# Tuning a minibinder against a Sulfurimonas SLT domain protein

The target is a transglycosylase SLT domain-containing protein from an unclassified Sulfurimonas.

Target sequence: MYYGLISQNDIYKAVDRVVECLGGGAAAKMLLLETSAAETDMGDAHDLTWNTGIGLMQFDKIGFDDVKIRTSQAKKQKVKECFGVDIDKVIHTDLRWSPLLSVIFARLKYLLVPNAIPNTIGGRAEYWKRWYNSSLGKGTPEHYLAMAQKNNLIA

Starting binder: MSKEKKEYKKQLDDAIWKLLLKVWKLNMILSVLEKLSEEFKKKGNEKAVKEIEEEMKEVKEEIKELSEVIKILEDEESKIQ

Every structure and binding outcome here is a computational prediction, and none has been measured.

## Round 1: Glu74Arg/Glu77Arg

Both substitutions reverse a charge on the binder's second helix. Glu74 hydrogen-bonds to the target's Asn9 but sits near the like-charged Asp10, while Glu77 forms a salt bridge with the target's Lys13.

Predicted binding is weaker, so the starting design remains the reference. Arg74 pairs with Asp10 and adds a hydrogen bond to the target's Ser7, but Arg77 finds no steady partner. On the binder's first helix, Asp13, Leu20 and Val23 also lose contacts. Placing a positive charge beside Lys13 may cost more than the new pairing earns.

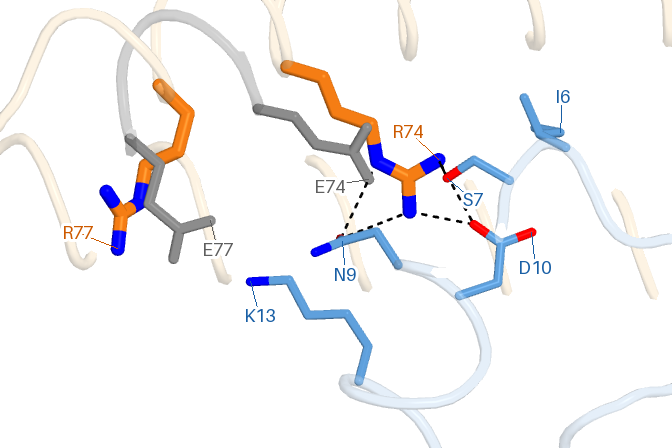
Glu74Arg/Glu77Arg near the target's Asp10 and Lys13, with old side chains in gray, new ones in orange and target residues in blue. The close-ups each come from a single predicted structure, whose polar contacts are dashed; the text goes by what most predictions agree on, which may be fewer bonds.

## Round 2: Trp17Asn/Glu77Val

The binder's Trp17, on the first helix, lies against the target's Lys13, Ala14, Arg17, Phe83 and Leu100. It is replaced together with Glu77, the salt-bridge partner of Lys13.

The variant is far less likely to bind, by the model, and has no reliable placement on the target. A small, polar asparagine probably cannot cover the greasy surface under the tryptophan, and valine cannot form a salt bridge. Either loss could be responsible.

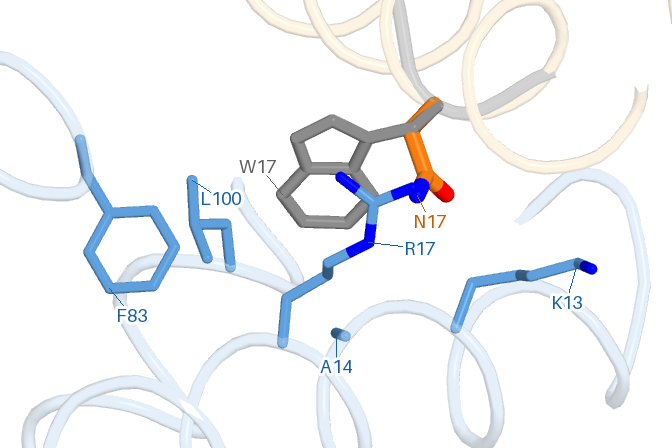
Trp17Asn, laid onto the reference pose, with the target's Lys13, Ala14, Arg17, Phe83 and Leu100.

## Round 3: Ser31Lys/Ser67Ala

On the binder's first helix, Ser31 touches and hydrogen-bonds to the target's Trp97. On the second, Ser67 rests against the target's Ile6.

The modelled interaction gets stronger, and this design becomes the reference. Lys31 keeps contact with Trp97 while reaching a hydrogen bond with the target's Thr93 and a salt bridge with Asp94. The binder's Leu30 and Glu34 now meet Trp97 too. Ala67 stays on Ile6, and its nonpolar, helix-friendly methyl group plausibly suits that spot. Since the substitutions arrive together, neither can claim the gain alone.

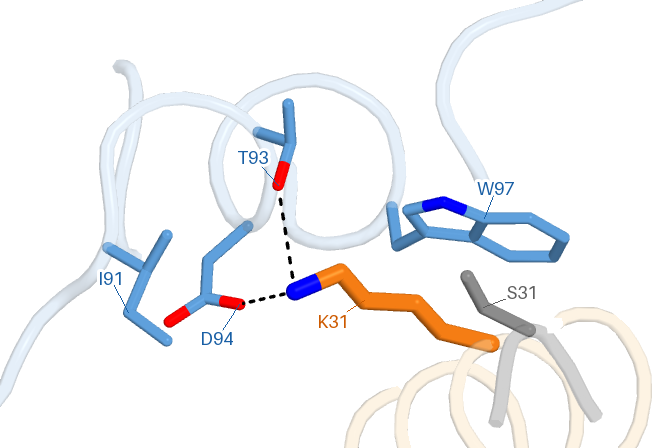
Ser31Lys with the target's Ile91, Thr93, Asp94 and Trp97.

## Round 4: Glu34Asp/Glu74Tyr

The binder's Glu34, on the first helix, leans on the target's Trp97. Glu74 still bonds to the target's Asn9, close to the negative charge of Asp10.

The pair outperforms the reference in silico and takes its place, so the serine replacements and both new substitutions carry forward. Tyr74 lies against the target's Ser7, Asn9 and Lys13 and hydrogen-bonds to both the side chain and backbone of Asp10. The binder's Ile70 and Lys71 gain contact with Ile6, while Asp34 drops out of the interface. Trading charge repulsion for a ring that can pack and hydrogen-bond is the likeliest explanation, although tyrosine is not tested alone.

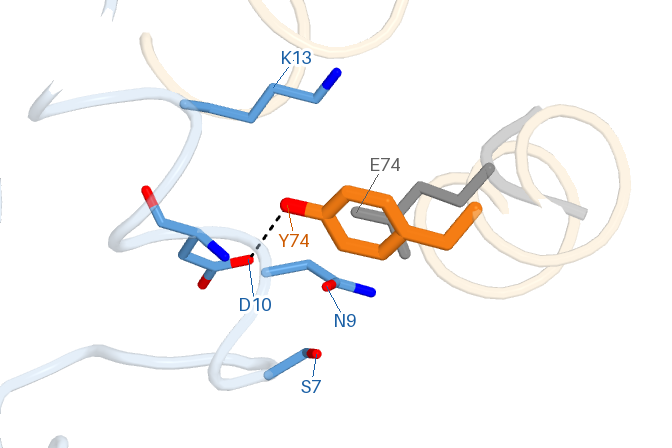
Glu74Tyr among the target's Ser7, Asn9, Asp10 and Lys13.

## Round 5: Trp24Met/Lys35Leu

In the middle of the binder's first helix, Trp24 covers the target's Pro99 and Leu100. Lys35, farther along, has no steady target contact.

Predicted binding is much weaker. Met24 reaches only Leu100, and Leu35 stays clear of the target. The binder's Asn27 loses its hydrogen bond to the backbone of the target's Trp97, and Lys31 lets go of Thr93. The broad tryptophan ring may help seat this whole stretch of helix in a way that flexible methionine cannot.

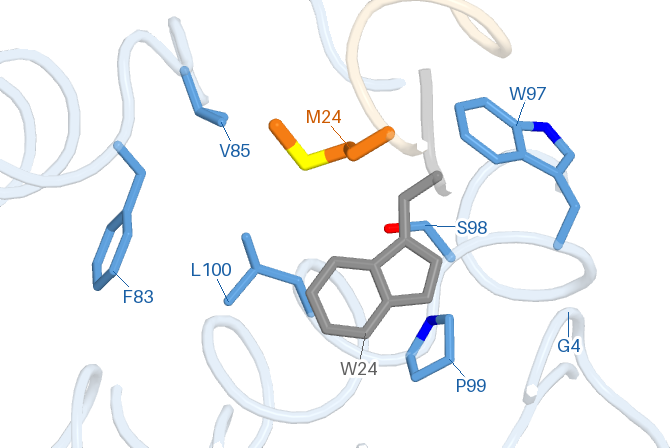
Trp24Met with nearby target residues, including Trp97, Pro99 and Leu100.

## Round 6: Trp24Met/Val32Arg

The binder's Trp24, which sits on the target's Pro99 and Leu100, again becomes methionine. This time its companion is Val32, a first-helix residue with no lasting hold on the target.

This combination is predicted to be harmful. Met24 touches both of the tryptophan's partners, and Arg32 only grazes the target's Asp94. Yet the binder's Asn27 loses both its packing and its hydrogen bond with Trp97. Reaching the same residues, it seems, does not guarantee the same fit for the neighbors.

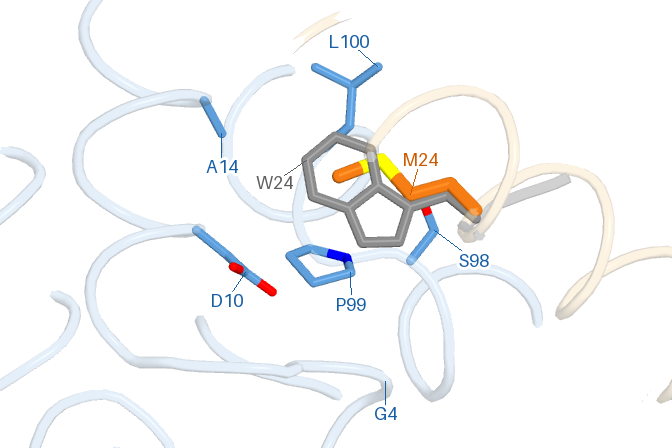
Trp24Met in the Val32Arg variant, with target residues including Ser98, Pro99 and Leu100.

## Round 7: Trp17Phe/Trp24Met

Here both of the binder's interface tryptophans shrink. Trp17 occupies the patch around the target's Ala14, Phe83 and Leu100, and Trp24 covers Pro99 and Leu100.

The variant underperforms the reference in silico. Phe17 keeps most of the old contacts but misses Ala14, while Met24 shifts from Pro99 toward the target's Val85 and Leu101. The binder's Val23 and Met28 lose their contacts, and the bond from Asn27 to Trp97 disappears again. That recurring loss casts suspicion on Met24.

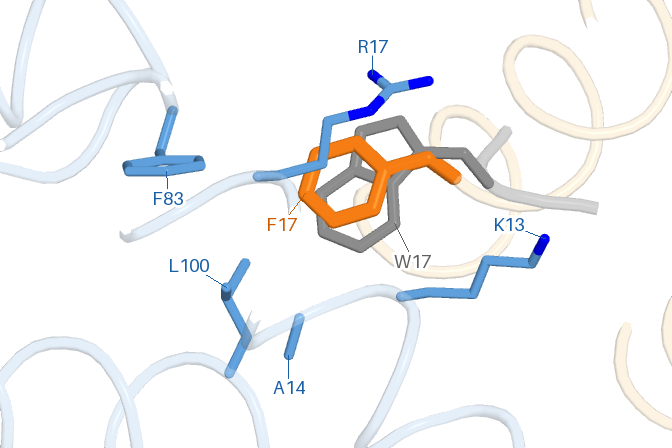
Trp17Phe with the target's Lys13, Ala14, Arg17, Phe83 and Leu100.

## Round 8: Trp24Met/Met28Ile

These binder positions lie one helical turn apart, with Trp24 on the target's Pro99 and Leu100 and Met28 against Asp94.

The modelled interaction gets much weaker. Met24 holds only Leu100, and Ile28 leaves Asp94 and merely brushes the target's Trp97. The binder's Asn27 once more loses its bond to Trp97. A shorter, branched isoleucine may lack the reach of Met28, compounding the loss of the ring next door.

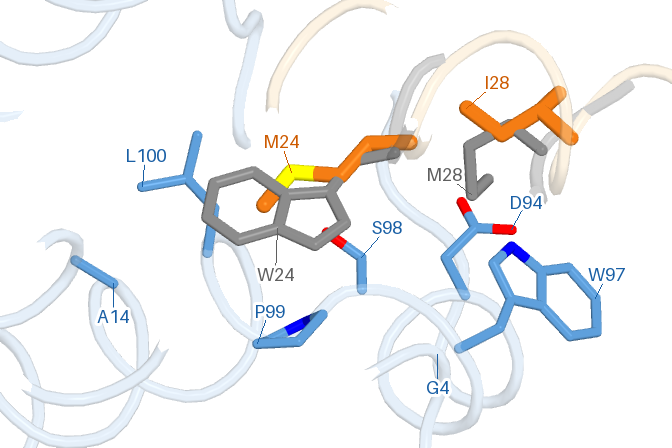
Trp24Met/Met28Ile with target residues including Asp94, Trp97, Pro99 and Leu100.

## Round 9: Val32Arg/Lys35Leu

The companion substitutions from rounds 5 and 6 now appear together, with the binder's Trp24 intact. Neither Val32 nor Lys35 makes steady contact with the target.

The pair is predicted to be harmless but brings no gain, so the reference stays. Both new side chains remain outside the interface. This makes Trp24Met the probable cause of the declines in those earlier rounds, although the contacts do not clearly explain why the declines differ in size.

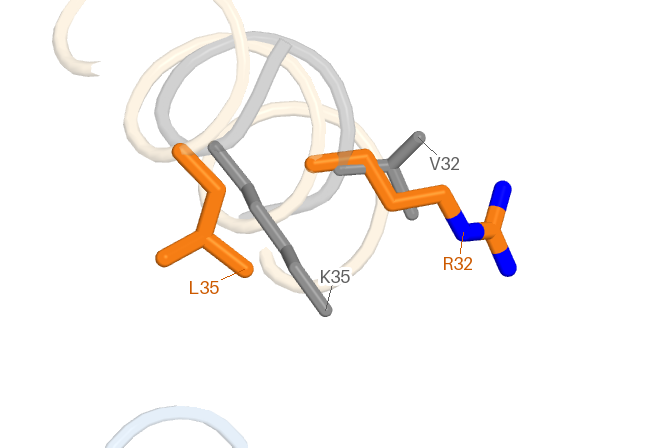
Val32Arg/Lys35Leu, with no target residue close enough to be drawn.

## Round 10: Trp17Phe/Glu54Lys

The binder's Trp17 touches the target's Lys13, Ala14, Arg17, Phe83 and Leu100. Glu54, on the second helix, has no regular partner on the target.

Predicted binding is about the same, and the reference is kept. Phe17 gives up Ala14 and Leu100 but still lies against Lys13, Arg17 and Phe83, while Lys54 stays out of contact. A smaller aromatic ring appears sufficient here, which again points to Met24 as the trouble in round 7.

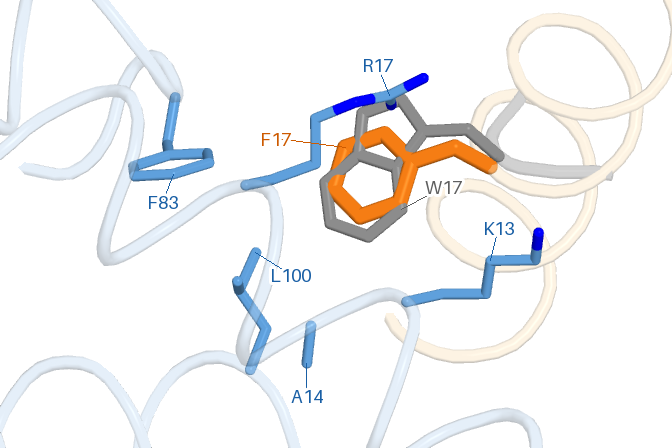
Trp17Phe in the Glu54Lys variant, with the target's Lys13, Ala14, Arg17, Phe83 and Leu100.

## Round 11: Leu20Val/Glu77Leu

The binder's Leu20, on the first helix, rests on the target's Asp10 and Lys13. From the second helix, Glu77 pairs with that same lysine.

By the model, this design is much less likely to bind. Val20 touches only Asp10 and Leu77 has no steady contact, so both positions release Lys13. The binder's Trp24 picks up contacts with Gly4 and Asp10, but Asn27 comes away from Trp97 and Lys31 loses its bond to Thr93. Weakening the hold on Lys13 may let the binder shift along its length.

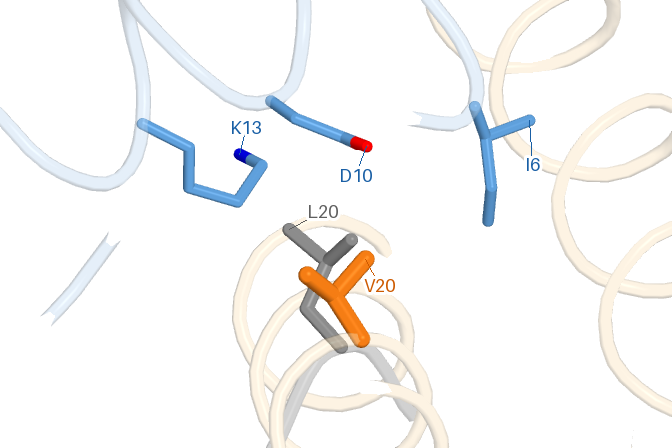
Leu20Val with the target's Ile6, Asp10 and Lys13.

## Round 12: Lys31Leu/Lys71Leu

The binder's Lys31 engages the target's Thr93, Asp94 and Trp97, and Lys71 lies against Ile6.

The modelled interaction is essentially unchanged, and the reference keeps both lysines. Leu31 retains only Trp97, and Leu71 stays on Ile6. The salt bridge from round 3 therefore looks dispensable, perhaps because nonpolar packing on Trp97 serves as well. A gain at position 71 could also be masking a loss at 31.

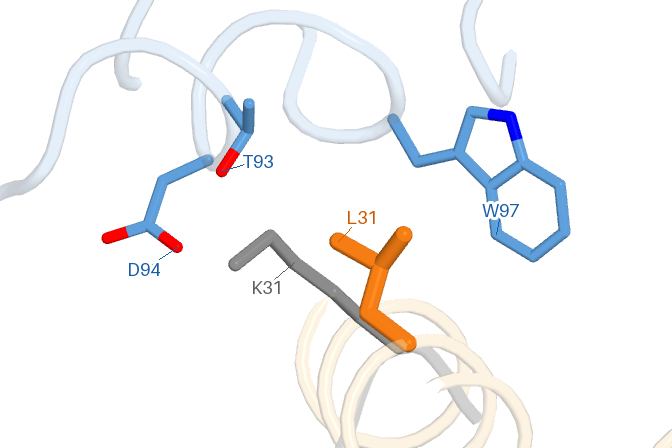
Lys31Leu with the target's Thr93, Asp94 and Trp97.

## Round 13: Asp13Thr/Asn27Ser

On the binder's first helix, Asp13 forms salt bridges with the target's Lys13 and Arg17. Asn27 hydrogen-bonds to the backbones of the target's Gly4 and Trp97, and also packs against the latter.

These substitutions are predicted to be very harmful, and no trustworthy pose emerges. Threonine lacks the charge to pair with the basic residues, and serine is probably too short to span the backbone groups that asparagine links. The round cannot say which loss matters more.

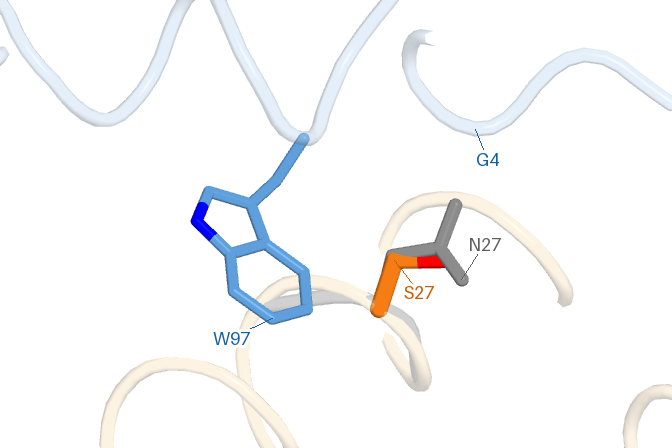
Asn27Ser, laid onto the reference pose, with the target's Gly4 and Trp97.

## Round 14: Ala67Lys/Lys71Glu

Ala67 and Lys71 sit a turn apart on the binder's second helix, and both touch the target's Ile6.

The design underperforms in silico. Both replacements still reach Ile6, and the binder's Trp24 even gains a hydrogen bond to the backbone of Gly4, so the contacts do not explain the decline. One possibility is that a bulky, charged lysine at 67 suits the isoleucine less well than alanine does.

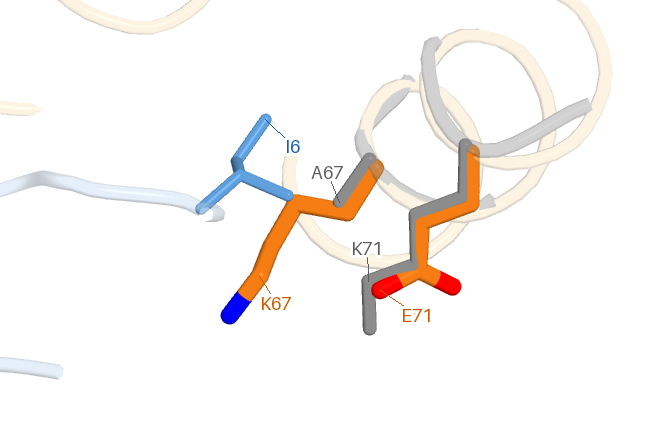
Ala67Lys/Lys71Glu beside the target's Ile6.

## Round 15: Leu20Met/Lys71Arg

Both substitutions are chemically conservative. The binder's Leu20 packs against the target's Asp10 and Lys13, and Lys71 against Ile6.

Predicted binding falls sharply. Met20 and Arg71 keep the same partners, but the binder's Asn27 loses its grip on the target's Trp97. Because that also happens in the Leu20Val variant, leucine's exact shape may help position the first helix. A contribution from Arg71 cannot be excluded.

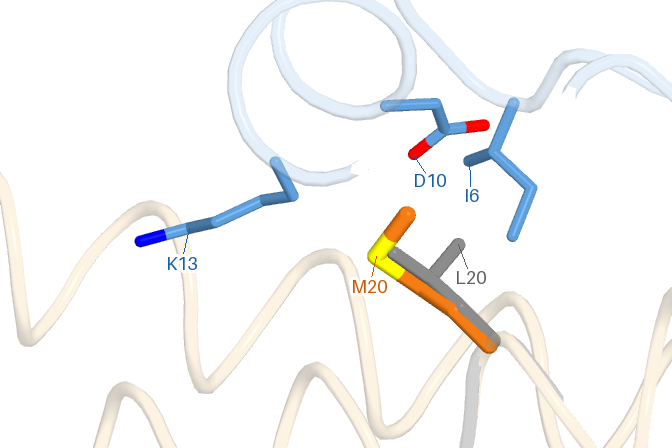
Leu20Met with the target's Ile6, Asp10 and Lys13.

## Round 16: Leu21Tyr/Ile70Gln

The binder's Leu21, on the first helix, only skims the target's Leu100. Ile70, on the second, sits against Ile6.

The variant is far less likely to bind, by the model, which cannot place it with confidence. Tyrosine may be too bulky for position 21, and glutamine puts a polar amide where two isoleucines met. Without a dependable structure, both ideas remain conjecture.

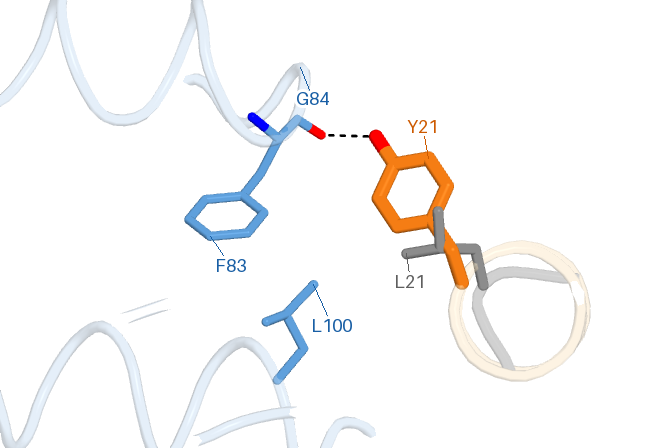
Leu21Tyr near the target's Phe83, Gly84 and Leu100.

## Round 17: Ile16Met/Ile70Gln

The binder's Ile70, which touches the target's Ile6, again becomes glutamine. It is joined by a change at Ile16, a first-helix residue lying against the target's Lys13.

Predicted binding is much weaker, again with no convincing pose. Gln70 is the common factor with the previous round, which suggests that this position needs a hydrophobic side chain. Met16 could still share the blame.

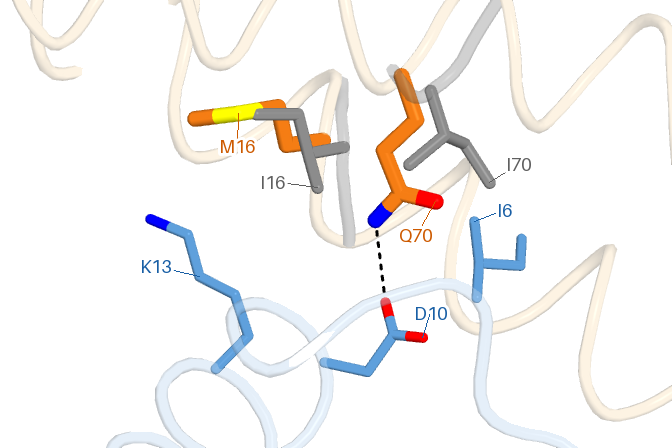
Ile16Met/Ile70Gln with the target's Ile6, Asp10 and Lys13.

## Round 18: Val23Ala/Ile70Glu

Val23 and Ile70 meet the target's Ile6 from the binder's first and second helices, respectively.

The pair heavily underperforms the reference in silico. Ala23 hardly reaches Ile6, and the binder's Lys71 loses it altogether. Glu70 still touches Ile6 but brings a negative charge close to the target's Asp10. Thinner hydrophobic cover and charge repulsion probably both contribute.

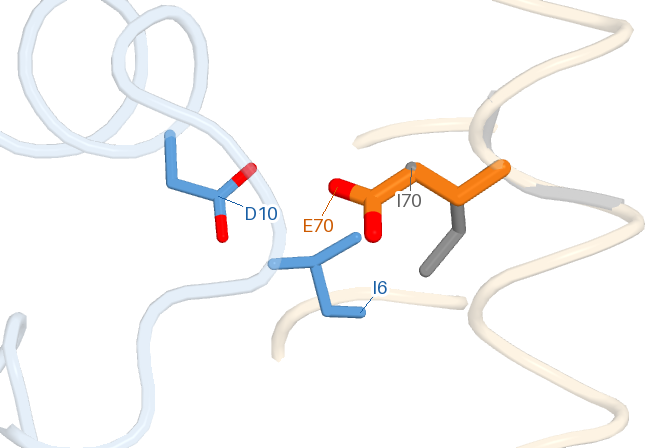
Ile70Glu with the target's Ile6 and Asp10.

## What this target wants

The best design is the one from round 4, carrying Ser31Lys/Glu34Asp/Ser67Ala/Glu74Tyr. Its interface is modelled with confidence, and its predicted binding is much stronger than that of the starting design.

Final binder: MSKEKKEYKKQLDDAIWKLLLKVWKLNMILKVLDKLSEEFKKKGNEKAVKEIEEEMKEVKEEIKELAEVIKILYDEESKIQ

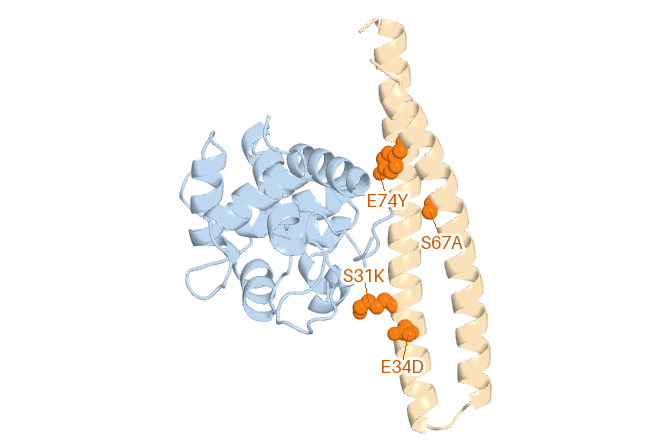
The final complex, with the target in pale blue, the binder in pale orange and the side chains that differ from the start as orange spheres.

The predictions favor a first helix anchored by rings. Binder position 17 needs an aromatic side chain against the target's Phe83, with either tryptophan or phenylalanine serving. Position 24 is best left as tryptophan over Pro99 and Leu100, since every methionine variant fares worse. Leu20 and Asn27 are worth keeping as well, because many of the weaker designs lose the hydrogen bond from Asn27 to the target's Trp97 backbone. Position 31 accepts lysine or leucine against Trp97.

Around the target's Ile6, the predictions favor nonpolar binder residues: Val23, Ala67 and especially Ile70. They also favor acidic side chains at binder positions 13, 14 and 77, facing the target's Lys13 and Arg17, and a neutral, hydrogen-bonding tyrosine at 74 beside Asp10. Most of these preferences are inferred from paired substitutions.

The changes to avoid are polar residues at binder position 70, negative charge near the target's Asp10, removal of the acids that pair with its Lys13, and loss of the ring at binder position 17 or 24. Positions 32, 35 and 54 lie outside the interface and appear to tolerate change, with no predicted benefit from the substitutions tried.